Shaping a nanobody against an Eimeriidae acyl-CoA-binding protein

The target is an acyl-CoA-binding protein from the Eimeriidae, or possibly one domain of it.

Target sequence: MLSEFEKAVEFVRKPVDGHSPSTAQKLRFYGLYKQATVGDNETPEPSFYQLEAKQKWKAWADFKGMDKEAAQQEYIKELDKSTPNWREHTQ

The binder is a nanobody, numbered sequentially along its chain.

Starting sequence: QVQLQESGGGLVQPGGSLRLSCAASGSPIGSYKNGWYRQPPGKQREWVATISESGRTLYADSVKGRFAISRDNAKNTVYLQMNDLKPEDTAVYYCNANRGDVKSWGQGTQVTVSS

Modelled complex:
Amino acid sequence: MLSEFEKAVEFVRKPVDGHSPSTAQKLRFYGLYKQATVGDNETPEPSFYQLEAKQKWKAWADFKGMDKEAAQQEYIKELDKSTPNWREHTQ
Amino acid sequence: QVQLQESGGGLVQPGGSLRLSCAASGSPIGSYKNGWYRQPPGKQREWVATISESGRTLYADSVKGRFAISRDNAKNTVYLQMNDLKPEDTAVYYCNANRGDVKSWGQGTQVTVSS
């Protein structure tokens, strides 16, 4: 049995046609996912020339302090806003 | 072990303001991440705001621009300033303190926004 959060993650990973997130949305989902599953970002910041890695690192680090359960709720709220009917595709 | 007690709740009209306090004892509050959560009638507890050990703040979208979390380490107290209150903000408000695997909660304070 998948939780509501796990269903949301599965949908974001394998979106149906017409539900493609922007680069900014992808980073926000990534950051919330890491905060929800791992917690605070305690990893070293990537080198300045590793631009994509720094973007992902910052997207996660921006949520430092947020409780894992809160991050799950915020992940679902973000998906609800971007794709209001997403649950129709996971049942 | 840190113990937390909320205060400052009450009945307020829409558009009004309240300041909630979360007084800590037993440990310095500044060594913890601190959060405010709320439980509306008949609903699950939901996250409202966080202040990190370093003082970085985060807010739920529904309260951003209206609520402000702060911490006074000398008074060992975390605050939630709530402005422009709406009926949807009616809930029991809880503070917490989180450090590593340790999490403590207060008993809650009722906020009711009604005309």

The site centers on the target's K64–D67 loop, with its flanking helices and nearby D40. Nothing here is measured: all structures and outcomes are computed predictions. Each candidate changes the baseline, the best design so far.

The first candidate is K33N/L58Y. The binder's K33, in CDR1, forms a salt bridge with target D40 and rests on G65, while L58, in CDR2, lies against target F63 and M66. Once these changes are in the sequence, predicted affinity is lower, and the baseline stands. No reliable pose emerges. Losing the charge or adding a hydroxyl beside nonpolar residues could be responsible.

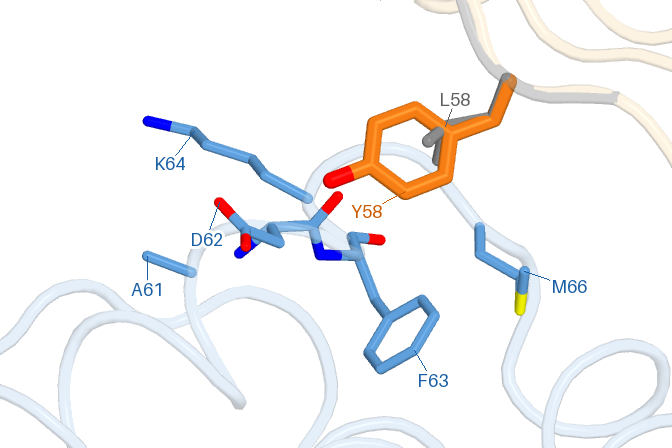
L58Y overlaid on the earlier pose near target F63 and M66, with the old side chain gray, the new orange and the target blue. Throughout, dashed lines are the polar contacts of just the one model drawn; the text goes by what most predictions agree on, which may be fewer bonds.

Next comes T50I/R56N/N98Q. In CDR2, T50 rests on target G65, and R56 holds D62 by a salt bridge and a backbone hydrogen bond; N98, in CDR3, grazes D67. The combination is a predicted loss for binding and is dropped. The model cannot place it confidently. Asparagine lacks arginine's reach and charge, although the other changes may contribute.

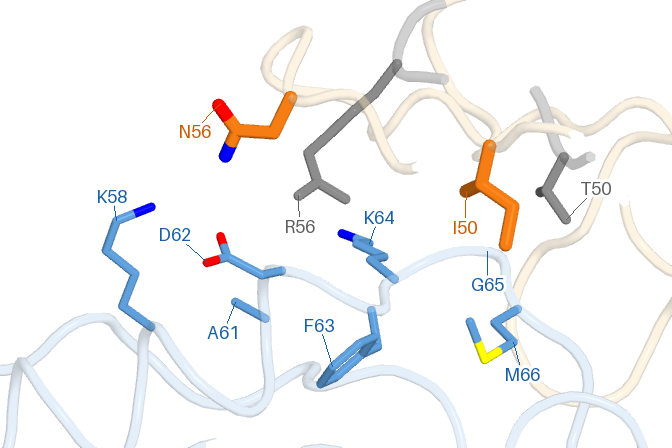
T50I and R56N near target D62 and G65.

K33R alters only the binder lysine that pairs with target D40. Should it be adopted, the target is expected to be held more tightly, so it enters the baseline. Arginine keeps the salt bridge, adds a hydrogen bond to the G65 backbone and lies against D67. Its broad guanidinium group probably serves the acid and the loop at once.

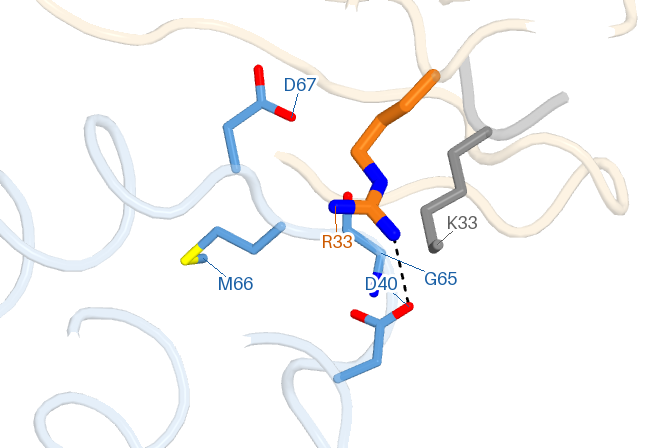
K33R with target D40, G65, M66 and D67.

S52A/L58F changes two CDR2 residues: S52 skims target G65, and L58 now contacts F63, G65 and M66. The pair seems to enhance predicted affinity greatly and is carried forward. A52 settles onto G65, and F58 spans F63 through M66. The binder's R33 also gains a backbone hydrogen bond to M66, and its framework Y37 reaches E69 and A70. A methyl and a flat ring plausibly fit the exposed loop more closely, but their shares cannot be separated.

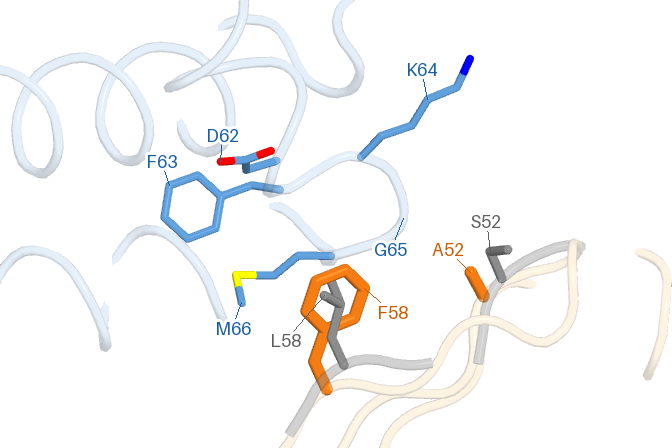
S52A and L58F beside target F63 through M66.

T50V replaces a binder threonine that, in this baseline, hydrogen bonds to target D67. Relative to the baseline, it makes a far poorer binder in the model and is set aside. No dependable pose is found. Valine has threonine's shape without its hydroxyl, so the lost bond may matter in this particular sequence.

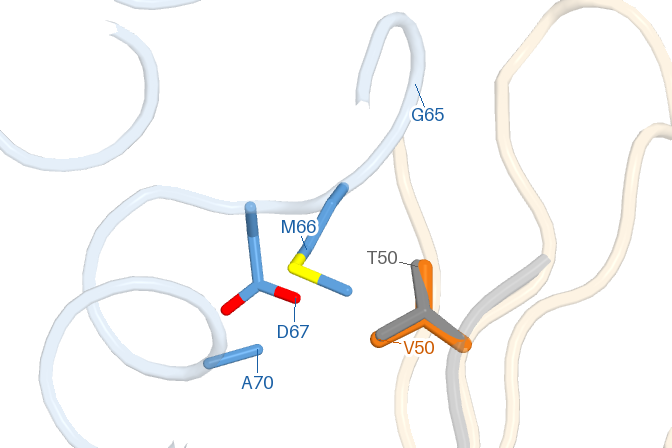
T50V overlaid on the earlier pose near target G65 and D67.

R33K/N98Q changes the binder arginine that grips target D40 and the loop backbone, and the asparagine that brushes D67. Predicted binding stays about level, and the baseline is retained. K33 keeps the salt bridge but loses the backbone bonds, while Q98 rests on D67 and bonds to the K68 backbone. The binder's D101 gains a salt bridge with K68, its D61 loses one with K81, and its E53 comes near the like-charged D40. Gains and losses appear to cancel.

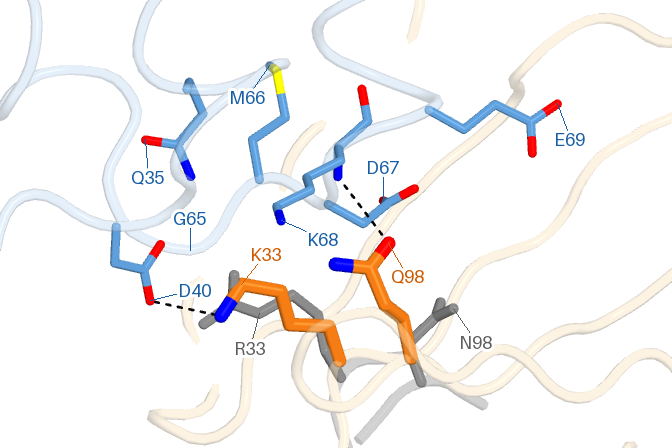
R33K and N98Q with target D40, G65, D67 and K68.

In T50V/N98Q/G100N, the binder's T50 bonds to target D67, N98 grazes it, and G100, in CDR3, has no steady contact. With these changes in place, affinity is predicted to be higher, and all three join the baseline. V50 and Q98 touch the target only lightly, and N100 has no lasting partner. Elsewhere, the binder's W47 gains contact with Q73 and a hydrogen bond to E74, and D101 pairs with K68. The benefit may be indirect, but the contacts do not explain why valine, so costly alone, is accepted here.

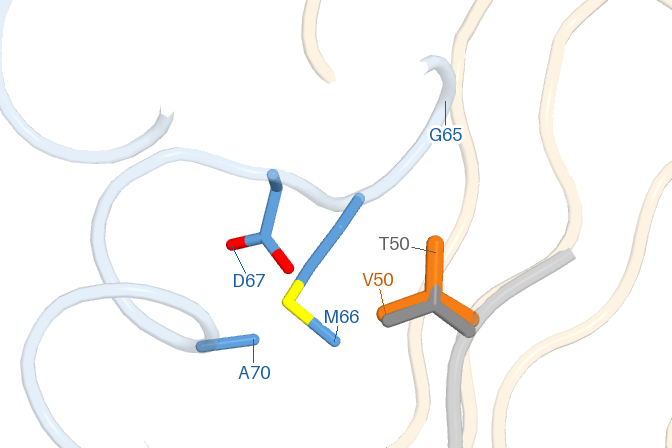
T50V with target G65, M66, D67 and A70.

R33Y replaces the binder arginine that links target D40 to the G65 and M66 backbone. The model counts this a large loss for binding, and R33 stays. The complex has no trustworthy pose. Tyrosine cannot form the salt bridge that both lysine and arginine make, which is the likely cause.

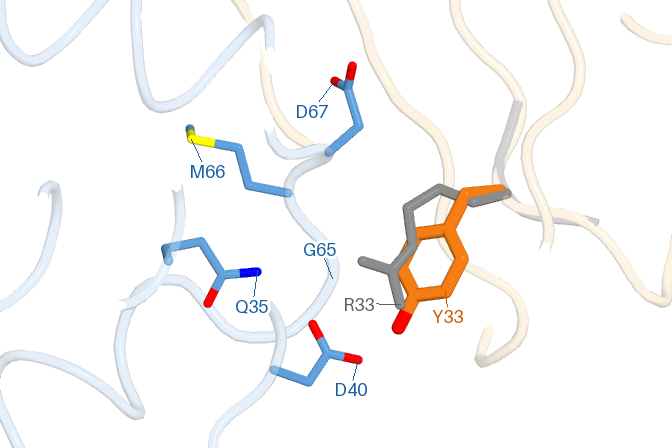
R33Y overlaid on the earlier pose near target D40 and G65.

F58E changes the binder ring that covers target F63 through M66. Were it adopted, the target would be held far more weakly, by prediction, so F58 remains. No convincing placement results. A carboxylate is presumably ill suited to lying against nonpolar side chains with acidic D62 nearby.

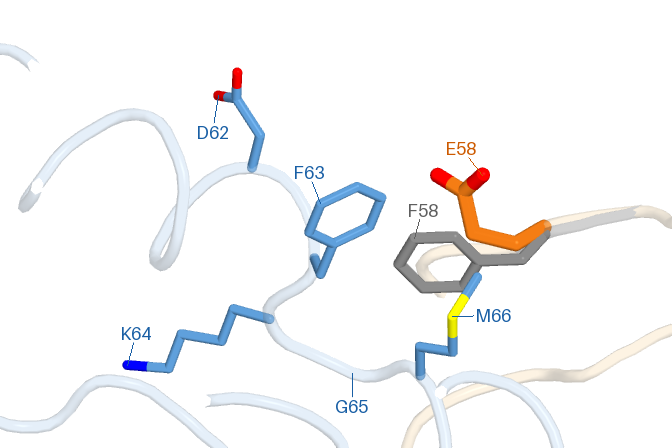
F58E overlaid on the earlier pose near target D62, F63 and M66.

A52P/F58I/D101W alters the binder's contact with target G65, its ring across the loop and its CDR3 salt bridge to K68. The set seems to diminish predicted affinity sharply and is discarded. The pose becomes uncertain. Proline may strain CDR2, isoleucine offers no flat face and tryptophan has no charge, so any could be at fault.

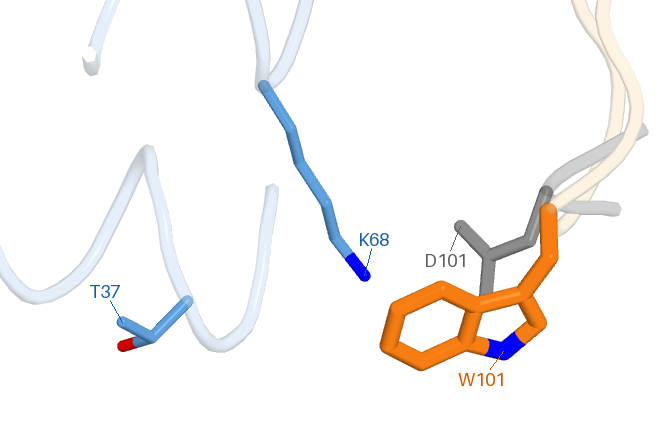
D101W overlaid on the earlier pose near target T37 and K68.

In V50S/K103A, the binder's V50 lightly meets the target loop and A70, while K103, in CDR3, forms salt bridges with D67 and E69. Compared with the baseline, this is a much poorer predicted binder and is not kept. S50 and Q98 both hydrogen bond to D67, but A103 has no steady contact, and the R33–G65, W47–E74 and F58–K64 binder–target contacts weaken or vanish. Neutral hydrogen bonds apparently cannot make up for these losses and the missing charge.

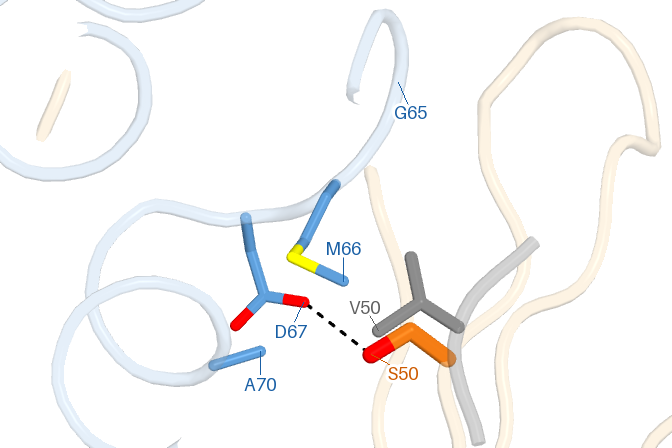
V50S with target G65, M66, D67 and A70.

F58L restores the binder's original leucine where phenylalanine covers target F63 through M66. Computed binding goes down steeply, and the baseline holds. The model finds no secure pose, although leucine served in earlier designs. This isolated change suggests that the present interface depends on the ring's broader surface.

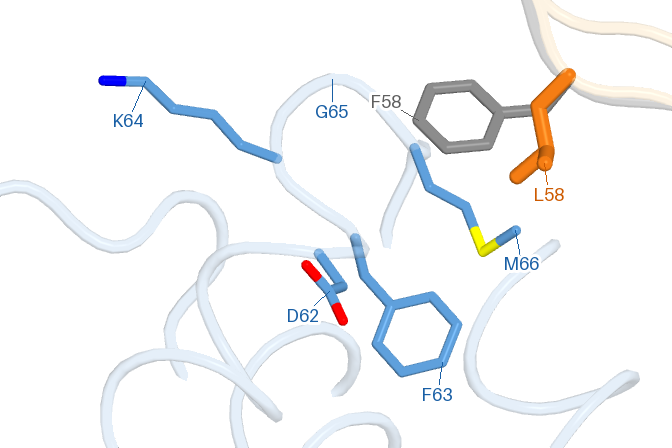
F58L overlaid on the earlier pose near target F63 through M66.

R56M/K103H changes two basic binder residues: R56 now hydrogen bonds to the backbone of target D62 and K64, and K103 pairs with D67 and E69. Once both changes are made, predicted affinity is far lower, and neither is retained. The placement is unreliable. Methionine's side chain cannot donate those bonds and histidine is mostly uncharged, so either may contribute.

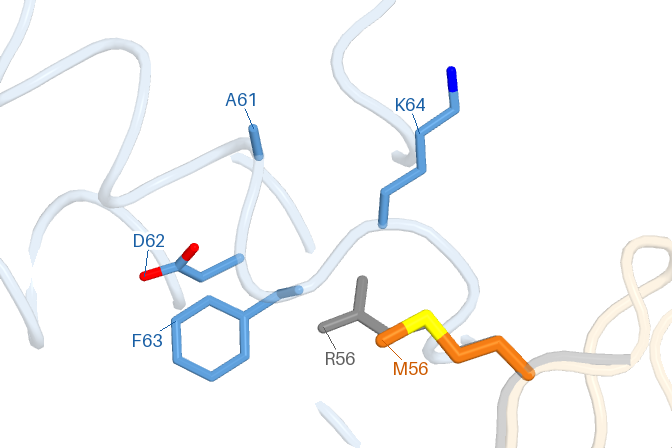
R56M overlaid on the earlier pose near target D62 and K64.

R33N/R56Y/D101A replaces the binder's partners for target D40, the D62 and K64 backbone, and K68. This amounts to a heavy predicted loss, leaving the baseline unchanged. No firm pose is obtained. Removing three charged anchors is a plausible cause, though none can be singled out.

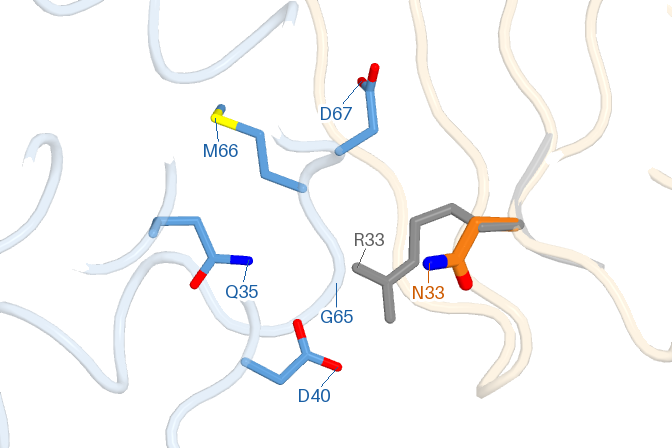
R33N overlaid on the earlier pose near target D40 and G65.

F58S puts serine in place of the binder ring lying over target F63 through M66. Should it be adopted, the expected hold on the target is much weaker, so it is rejected. The model settles on no clear pose. Serine is probably too small and polar to cover this patch.

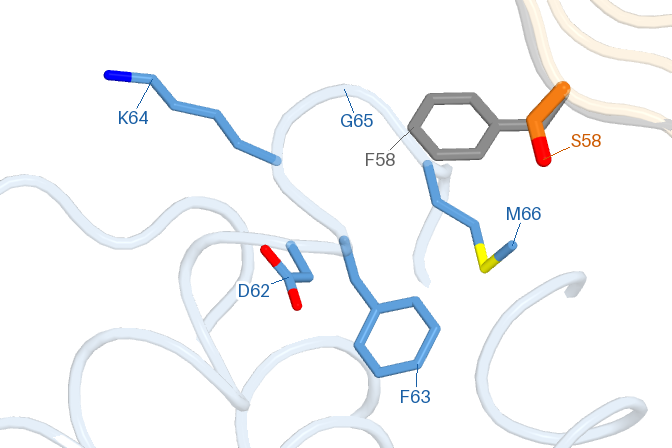
F58S overlaid on the earlier pose near target F63 and M66.

A52S/F58I changes the binder alanine resting on target G65 and the phenylalanine spanning F63 through M66. It appears to reduce predicted affinity greatly and is not carried forward. The pose is again in doubt. Losing the ring would fit the other results at position 58, but serine's part is unresolved.

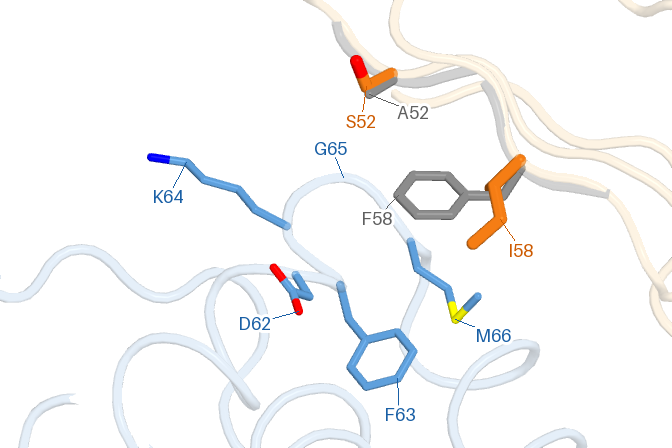
A52S and F58I overlaid on the earlier pose near target F63, G65 and M66.

The best design overall carries K33R/T50V/S52A/L58F/N98Q/G100N. It has a confidently modelled interface and is predicted to bind far better than the start.

Final sequence: QVQLQESGGGLVQPGGSLRLSCAASGSPIGSYRNGWYRQPPGKQREWVAVIAESGRTFYADSVKGRFAISRDNAKNTVYLQMNDLKPEDTAVYYCNAQRNDVKSWGQGTQVTVSS

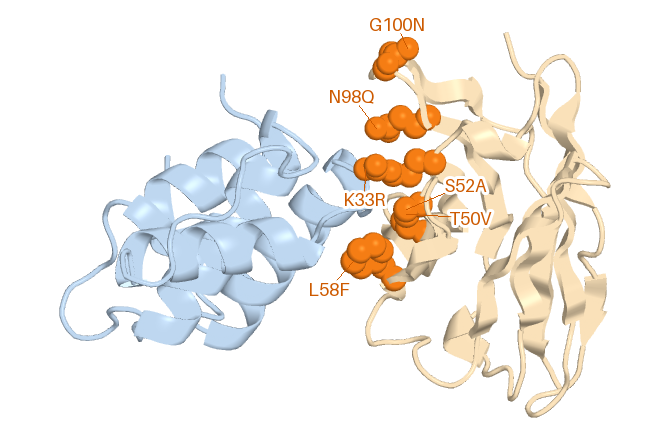
The final complex, with the target pale blue, the binder pale orange and changed side chains as orange spheres.

The predictions favor a binder that covers the target's loop and pairs with the charges around it. The clearest preferences are phenylalanine at binder position 58, over F63 through M66, and a positive residue at 33, preferably arginine, for D40 and the loop backbone. They also favor small A52 against G65, R56 for the D62 and K64 backbone, K103 for D67 and E69, and D101 for K68, though these are tested only in combinations. Framework Y37, R45, W47 and D61, never varied, extend the interface along the helix as far as K81.

The predictions argue against neutralizing the charged anchors, putting a smaller or polar residue at 58, or adding a change without regard to its context: valine at 50 is favored only in the company of Q98 and N100.